Scientist: What stands out at this site on the bacterial nucleotidyltransferase domain-containing protein?

Colleague: A tryptophan, whose broad indole ring offers both a nonpolar face and a hydrogen bond donor. It shares a helical stretch with a histidine and a phenylalanine. The structures and binding effects we discuss are computed, not measured, and may be mistaken.

Scientist: The target sequence is MLSETDQQIVNRFKGLLHEQGVPVEDLIVFGSRARGDAETDSDLDILIVVSRKDKEVVRIVDHCAWEIGFNESIIIQPVVMTHQQAYESPERVSLLMQAVREEGVHV

The starting nanobody, our first reference, is QVQLQESGGGLVQPGGSLRLSCAASGFAFSSAFLRWYRQAPGEEREFVAFIIGPKARTNYADSVKGRFTISRDNGKNTLYLQMNSLKPEDTAVYFCVAEFGPDYISWGQGTQVTVSS

Structure prediction before any mutation:
């Protein structure tokens, strides 16, 4: 469960991704901030599921994460996957995707 | 041109203190993610501390927590590292590091800190 502050940060991040044309299908916070056991200095781990993934999409996501994180004084750690990578391929059974399924907060 | 110049290193006894400074120019200092790293002889560079964003959130390597304090003065474009309760294992070259987005990281030249009896 996300704190009110974390929800506001994620909303700003989502807004910026949309503004920059990233084809976002889903945003999922995972890790300690999703579990509710985060410290104030914990990273914000977020999976961005996109309809297409290329070098430019990844670059834009990285820049958006850096900009929002800097302005909010936190480190945002984005992971970018296509729908297929997240839900339909061998990556769906990875330790990362297991954490996302078990503790992820869809935003 | 981005420039980072560390100073304040030197020889100090165990238990002593030093304050490192990093004078920065050529970029918007208040918009940079700022860090200290160190490198002991024969070892890889090791994270020491960072300060990020308008709220000046800080974090430290476990080995220095409670002894070192990172700070900055945006008016002077200067990053600081206050080092207290120094130990021989803190002996290293200390580097100032500035990041200006995910694609641009600049390193200073380093300043030597030597802690010995």
């Amino acid at each position: 469960m996300l704190s009110e502050t974390d929800q506001q940060i994620v909303n700003r991040f989502k807004g910026l991704l949309h503004e920059q044309g990233v084809p976002v299908e889903d945003l999922i916070v995972f890790g300690s901030r999703a579990r509710g056991d985060a410290e104030t200095d914990s990273d914000l781990d977020i999976l961005i599921v996109v309809s297409r993934k290329d070098k430019e999409v990844v670059r834009i996501v990285d820049h958006c994460a850096w900009e929002i994180g800097f302005n909010e004084s936190i480190i945002i750690q984005p992971v970018v996957m296509t729908h297929q990578q997240a839900y339909e391929s061998p990556e769906r059974v990875s330790l990362l995707m297991q954490a996302v399924r078990e503790e992820g907060v869809h935003v | 041109q981005v420039q980072l110049q560390e100073s304040g290193g030197g020889l100090v006894q165990p238990g002593g203190s030093l304050r490192l400074s990093c004078a920065a120019s050529g970029f918007a200092f208040s918009s940079a993610f700022l860090r200290w790293y160190r490198q002991a002889p024969g070892e890889e560079r090791e994270f020491v501390a960072f300060i990020i964003g308008p709220k000046a959130r800080t974090n430290y390597a476990d080995s220095v927590k409670g002894r070192f304090t990172i700070s900055r003065d945006n008016g002077k474009n200067t990053l600081y590292l206050q080092m207290n309760s120094l130990k021989p294992e803190d002996t290293a070259v200390y580097f100032c590091v500035a990041e200006f987005g995910p694609d641009y990281i600049s390193w200073g030249q380093g300043t030597q800190v030597t802690v010995s009896s």

Numbering runs sequentially along each chain, not by an antibody scheme. How do they meet?

Colleague: The binder's CDR3 lies against the target's helical Asp62, His63 and Trp66. CDR2 meets the target's Phe70, Asn71 and loop residue Ser73, while the binder's Phe33 and Phe50 cover Ile75 on a target strand.

Scientist: The first trial changes the binder's alanine 32 to glycine, lysine 55 to tyrosine and arginine 57 to tyrosine. What happens?

Colleague: The calculation disfavors it, and gives no reliable binding arrangement. In CDR2, Lys55 and Arg57 both hydrogen-bond to the target's Ser73, and stiff rings may fit there less well than flexible chains. Ala32 only grazes the target's Phe70.

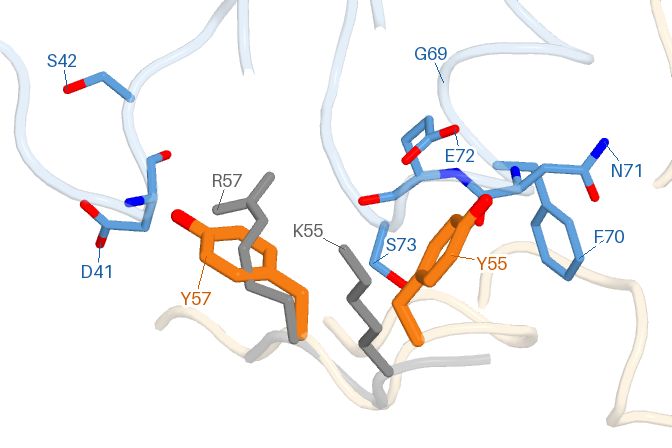
Arginine 57 to tyrosine and lysine 55 to tyrosine, overlaid on the earlier pose near Asp41 and Ser73, with old side chains gray, new ones orange and target residues blue. Dashes in these pictures mark polar contacts in a single prediction; the discussion ignores those that don't recur across predictions.

Scientist: What about alanine 32 to valine, isoleucine 52 to threonine and aspartate 103 to glutamate?

Colleague: They are disfavored, and the placement becomes uncertain. Threonine offers less nonpolar surface where Ile52 meets the target's Phe70, and the longer glutamate could misplace Asp103's hydrogen bond to the target's His63.

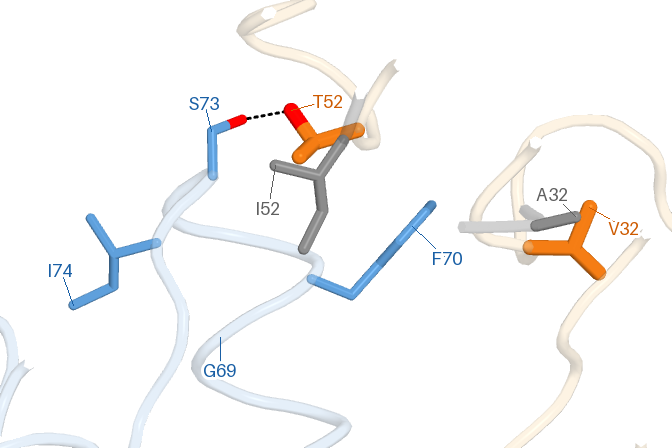
Isoleucine 52 to threonine and alanine 32 to valine, near the target's Phe70 and Ser73.

Scientist: And phenylalanine 33 to histidine with arginine 57 to glutamate?

Colleague: This pair is disfavored, with no dependable docking. Histidine puts a polar ring where CDR1 covers the target's Ile75, and glutamate cannot donate arginine's hydrogen bond to the target's Ser73 backbone.

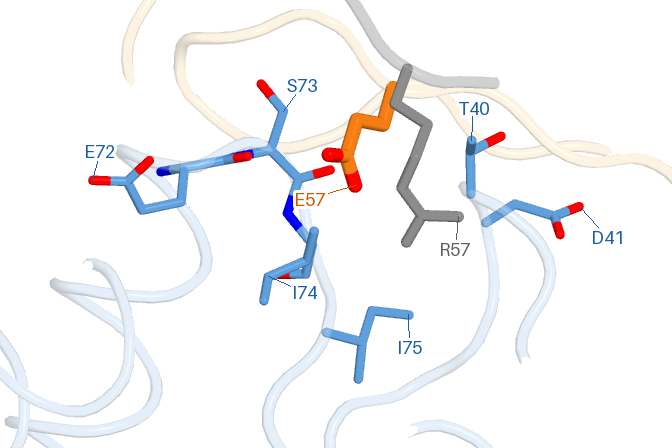
Arginine 57 to glutamate, overlaid on the earlier pose near the target's Asp41 and Ser73.

Scientist: Next come phenylalanine 50 to threonine, lysine 55 to tyrosine and phenylalanine 100 to tyrosine.

Colleague: The calculation disfavors them and cannot settle the complex. Threonine may be too short to reach the target's Ile75 as Phe50 does, though the accompanying changes beside the target's Ser73 and Trp66 could also matter.

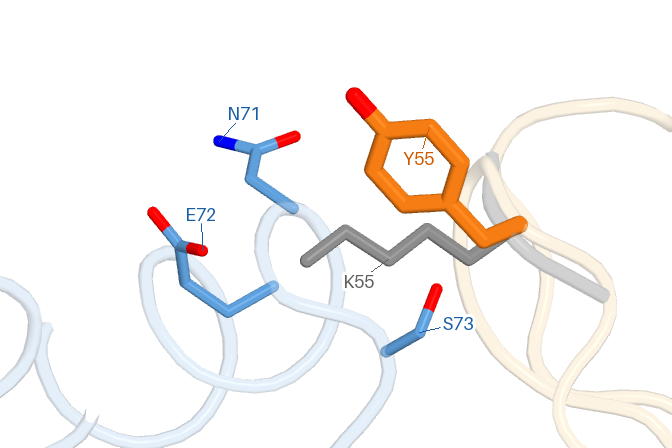
Lysine 55 to tyrosine, overlaid on the earlier pose near the target's Asn71, Glu72 and Ser73.

Scientist: How do serine 30 to tyrosine and proline 54 to leucine fare?

Colleague: They are disfavored, leaving the binding mode unclear. Pro54 rests against the target's Phe70 and Asn71, and its ring may hold the CDR2 turn in shape. Tyrosine adds bulk where Ser30 only skims that phenylalanine.

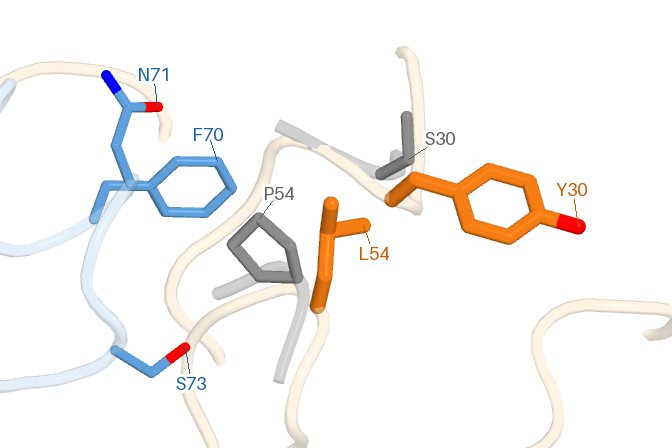
Proline 54 to leucine and serine 30 to tyrosine, near the target's Phe70 and Asn71.

Scientist: Suppose we take phenylalanine 33 to tyrosine, isoleucine 52 to arginine and glycine 101 to lysine?

Colleague: That is disfavored, and no trustworthy arrangement emerges. All add polarity near nonpolar target side chains: Ile75, Phe70 and Trp66, respectively. Burying a charge in place of Ile52 could be costly.

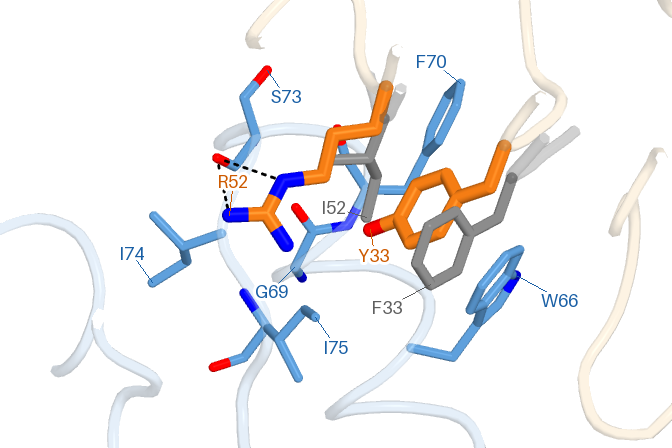
Isoleucine 52 to arginine and phenylalanine 33 to tyrosine, near the target's Phe70 and Ile75.

Scientist: What of serine 30 to glycine with phenylalanine 100 to isoleucine?

Colleague: The calculation disfavors this pair, without placing the binder securely. The original residues merely brush the target's Phe70 and Trp66, so the contacts don't explain it.

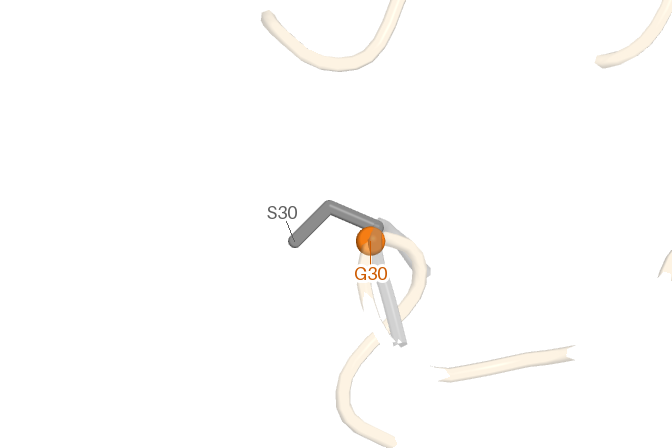
Serine 30 to glycine, with no target residue close enough to be drawn.

Scientist: And glycine 53 to valine with lysine 55 to threonine?

Colleague: Disfavored, with the docking left in doubt. Both introduce branched side chains into the CDR2 turn, perhaps distorting the backbone through which Lys55 hydrogen-bonds to the target's Ser73.

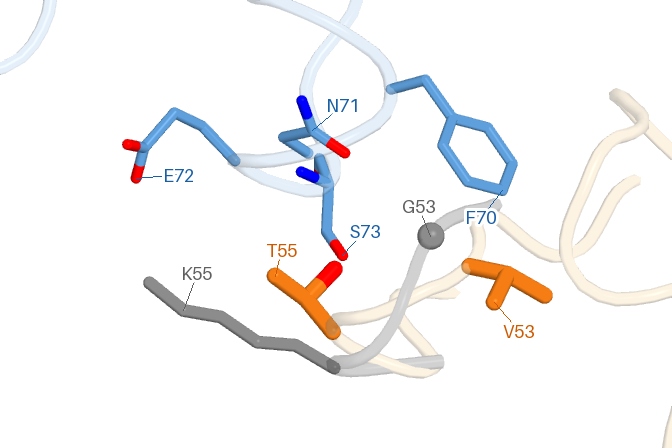
Lysine 55 to threonine and glycine 53 to valine, overlaid on the earlier pose near the target's Phe70 and Ser73.

Scientist: Now serine 31 to glycine, paired with proline 54 to leucine?

Colleague: The variant is disfavored and has no well-defined placement. Ser31 only skims the target's Trp66 and Phe70. Losing the proline beside the target's Asn71 is a recurring suspect, but that mutation never appears alone.

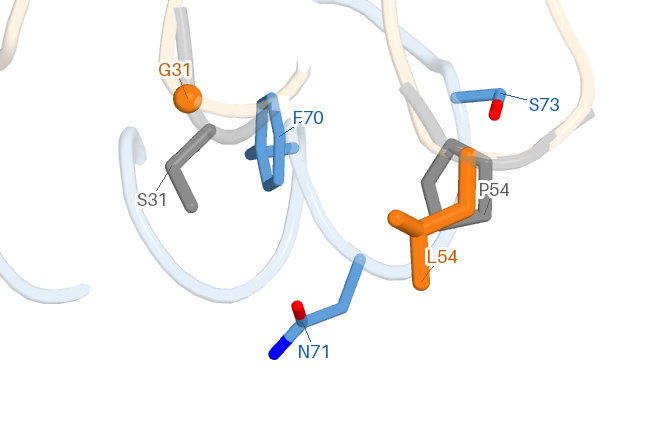
Proline 54 to leucine and serine 31 to glycine, near the target's Phe70 and Asn71.

Scientist: What do phenylalanine 50 to tyrosine and proline 102 to isoleucine do?

Colleague: The calculation disfavors them, and the complex is unresolved. Pro102 nestles against the target's Asp62, His63 and Trp66, a fit that may need its compact ring. Tyrosine also brings a hydroxyl near the target's nonpolar Ile75.

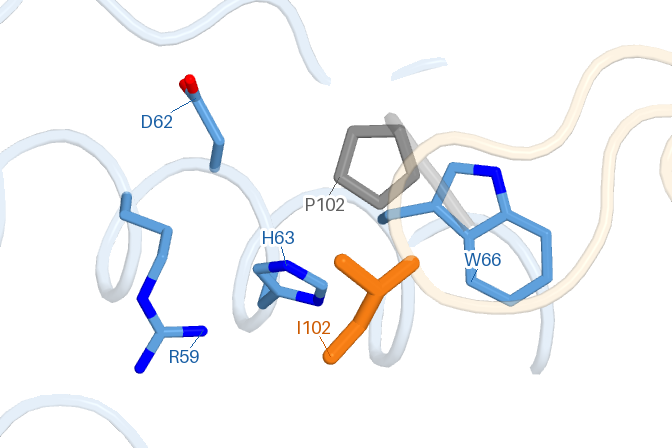
Proline 102 to isoleucine, overlaid on the earlier pose near the target's Asp62, His63 and Trp66.

Scientist: Then glycine 53 to methionine, proline 54 to asparagine and asparagine 59 to glutamate?

Colleague: These are disfavored, with no credible binding geometry. Replacing the glycine and proline may reshape the turn beside the target's Phe70, while glutamate puts a like charge near the target's Asp41.

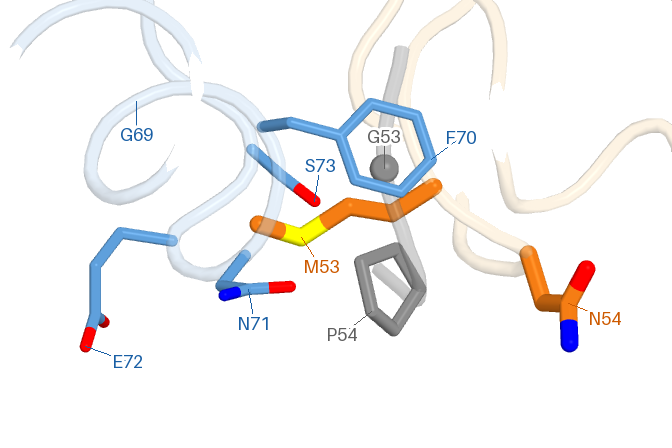
Glycine 53 to methionine and proline 54 to asparagine, overlaid on the earlier pose near the target's Phe70 and Asn71.

Scientist: How about serine 31 to threonine and phenylalanine 33 to methionine?

Colleague: The calculation is essentially indifferent, so the reference stays. Methionine still covers the target's Ile75, suggesting that a ring is unnecessary there. Thr31 remains peripheral, and the binder's Glu99 loses its hydrogen bond to the target's Trp66.

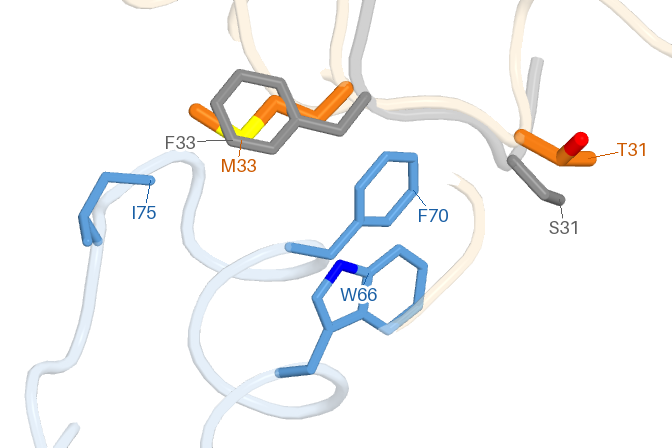
Phenylalanine 33 to methionine and serine 31 to threonine, near the target's Trp66, Phe70 and Ile75.

Scientist: And serine 31 to threonine, lysine 55 to arginine and glycine 101 to asparagine?

Colleague: This set is strongly favored and becomes the reference. Asn101 lies against the target's His63, whereas glycine only grazed the target's Trp66. The binder's Glu99 now also rests against that tryptophan, although Pro54 loses contact with the target's Phe70. Arg55 keeps lysine's contacts with the target's Ser73, and Thr31 stays marginal. Fuller coverage of the helix may explain the gain, but no mutation is isolated.

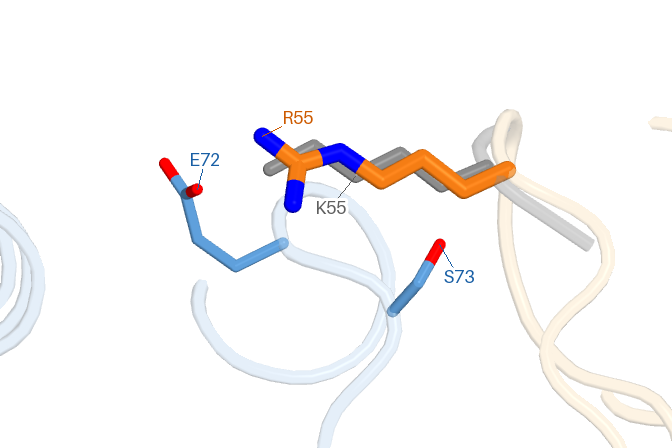
Lysine 55 to arginine, near the target's Glu72 and Ser73.

Scientist: From there, what about isoleucine 52 to arginine, alanine 56 to proline and glutamate 99 to leucine?

Colleague: They are heavily disfavored, and a reliable placement is lost. Leucine cannot accept Glu99's hydrogen bond from the target's Trp66. Arginine puts charge against the target's Phe70, and proline may strain CDR2 beside the target's Ser73.

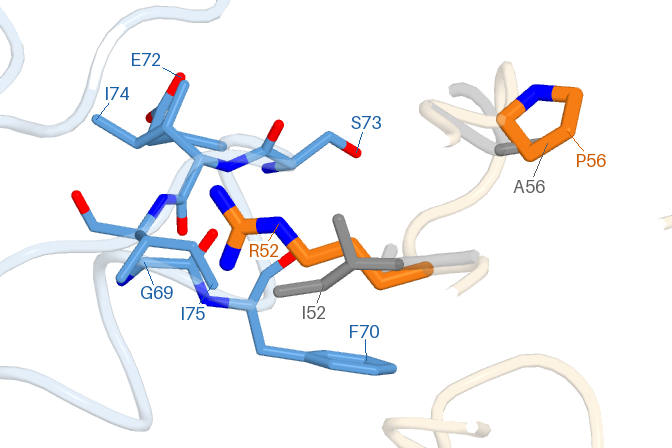
Isoleucine 52 to arginine and alanine 56 to proline, overlaid on the earlier pose near the target's Phe70 and Ser73.

Scientist: And isoleucine 52 to valine with arginine 57 to lysine?

Colleague: The calculation strongly disfavors them and finds no convincing complex. Both look conservative, but valine has less reach toward the target's Phe70. Arg57 now hydrogen-bonds to the target backbone at Asp41 and Ser73, a span that lysine's amine may not bridge.

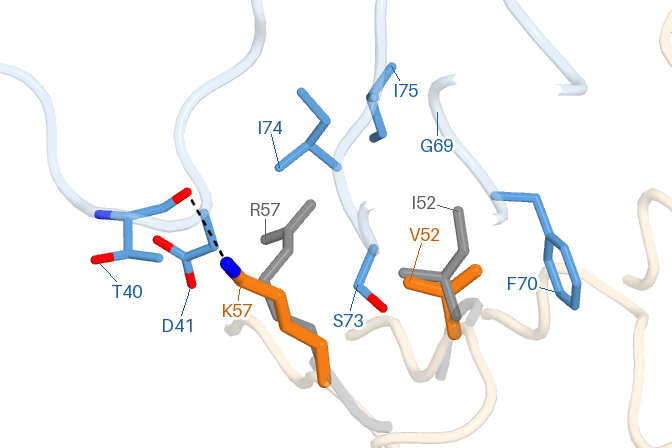
Arginine 57 to lysine and isoleucine 52 to valine, near the target's Asp41, Phe70 and Ser73.

Scientist: What happens with phenylalanine 33 to leucine and tyrosine 104 to aspartate?

Colleague: The pair is favored and carried forward as the reference. Leu33 only lightly touches the target's Trp66, Phe70 and Ile75, giving up phenylalanine's firmer contact with that isoleucine. Position 104 makes no lasting target contact either way, so the contacts don't account for the gain.

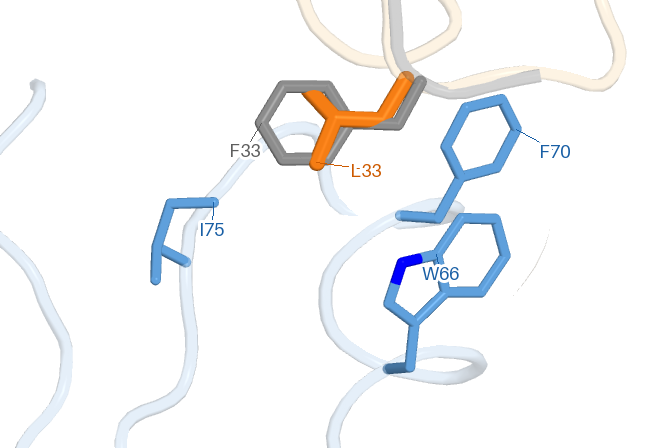
Phenylalanine 33 to leucine, near the target's Trp66, Phe70 and Ile75.

Scientist: Next, leucine 33 to arginine with proline 54 to leucine?

Colleague: That is sharply disfavored, and the docking turns uncertain. Arginine brings charge into the target's nonpolar patch of Trp66, Phe70 and Ile75, and the proline against the target's Asn71 is gone. Either could be responsible.

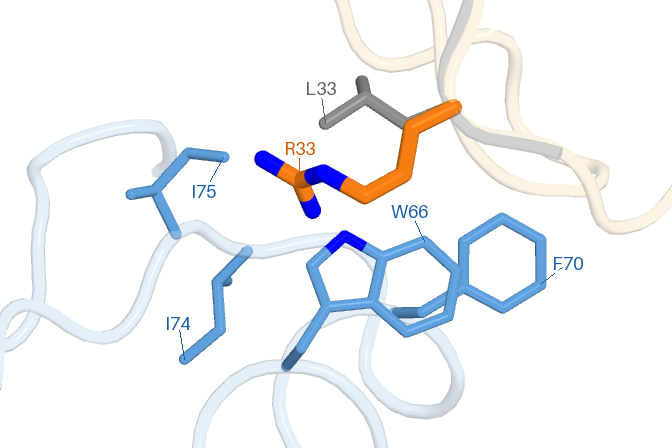
Leucine 33 to arginine, overlaid on the earlier pose near the target's Trp66, Phe70 and Ile75.

Scientist: How do phenylalanine 29 to valine and arginine 55 to lysine compare?

Colleague: The calculation favors them, making this the reference. The restored lysine keeps the backbone hydrogen bond and packing with the target's Ser73, but drops arginine's hydrogen bond to the target's Glu72 backbone. Neither residue at 29 steadily touches the target, so the contacts leave this improvement unexplained.

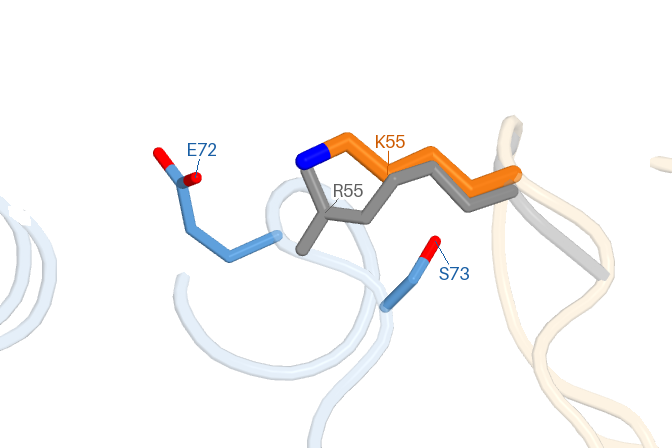
Arginine 55 to lysine, near the target's Glu72 and Ser73.

Scientist: And phenylalanine 50 to valine with asparagine 101 to threonine?

Colleague: They are strongly disfavored. Thr101 still lies against the target's His63, but Val50 loses phenylalanine's contact with the target's Ile75. That makes the shortened side chain the likelier cause, though the pair changes together.

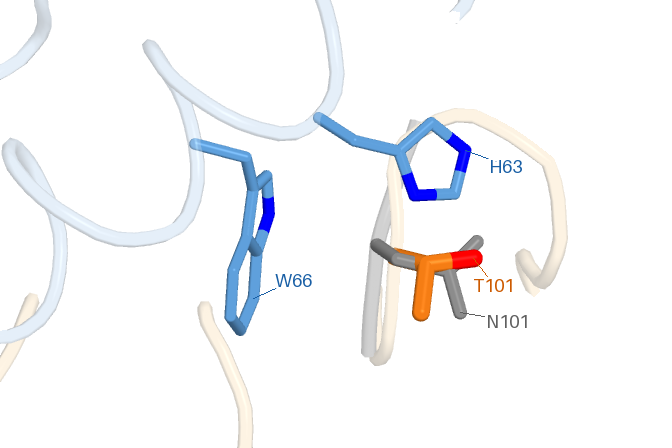
Asparagine 101 to threonine, near the target's His63 and Trp66.

Scientist: Which design is best overall?

Colleague: The one carrying Val29, Thr31, Leu33, Asn101 and Asp104, with Lys55 restored. The calculation favors it strongly over the start and models its interface confidently.

Its sequence is QVQLQESGGGLVQPGGSLRLSCAASGFAVSTALLRWYRQAPGEEREFVAFIIGPKARTNYADSVKGRFTISRDNGKNTLYLQMNSLKPEDTAVYFCVAEFNPDDISWGQGTQVTVSS

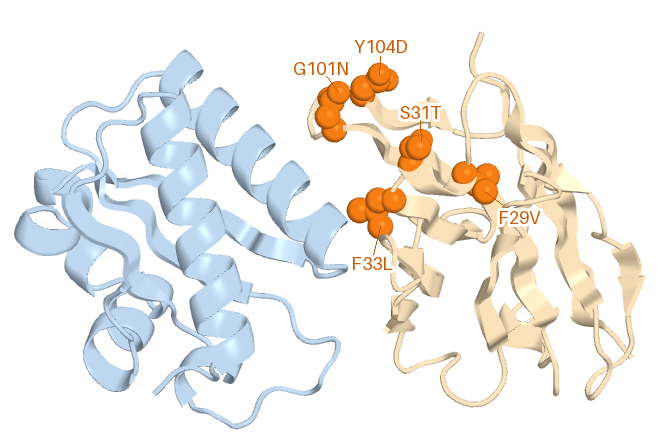
The final complex, with the target pale blue, the binder pale orange and side chains that differ from the start as orange spheres.

Scientist: So what does this target want from a binder?

Colleague: Along the target's helix, the predictions favor a hydrogen bond acceptor, Glu99, for Trp66, with Asn101, Pro102 and Asp103 gathered around His63. They favor large nonpolar side chains in CDR2: Phe50 on the target's Ile75 and Ile52 on its Phe70. The binder's Gly53 and Pro54 appear to shape the turn, while the backbones of Ile52 and Lys55 hydrogen-bond to the target's Ser73. Arg57 bridges the target backbone at Asp41 and Ser73. Binder position 33 accepts several nonpolar residues.

Since mutations come in groups, individual preferences remain inferences. Still, the predictions argue against polar or charged side chains at binder positions 33 and 52, shortening 50 or 52, and replacing Arg57 or either interface proline.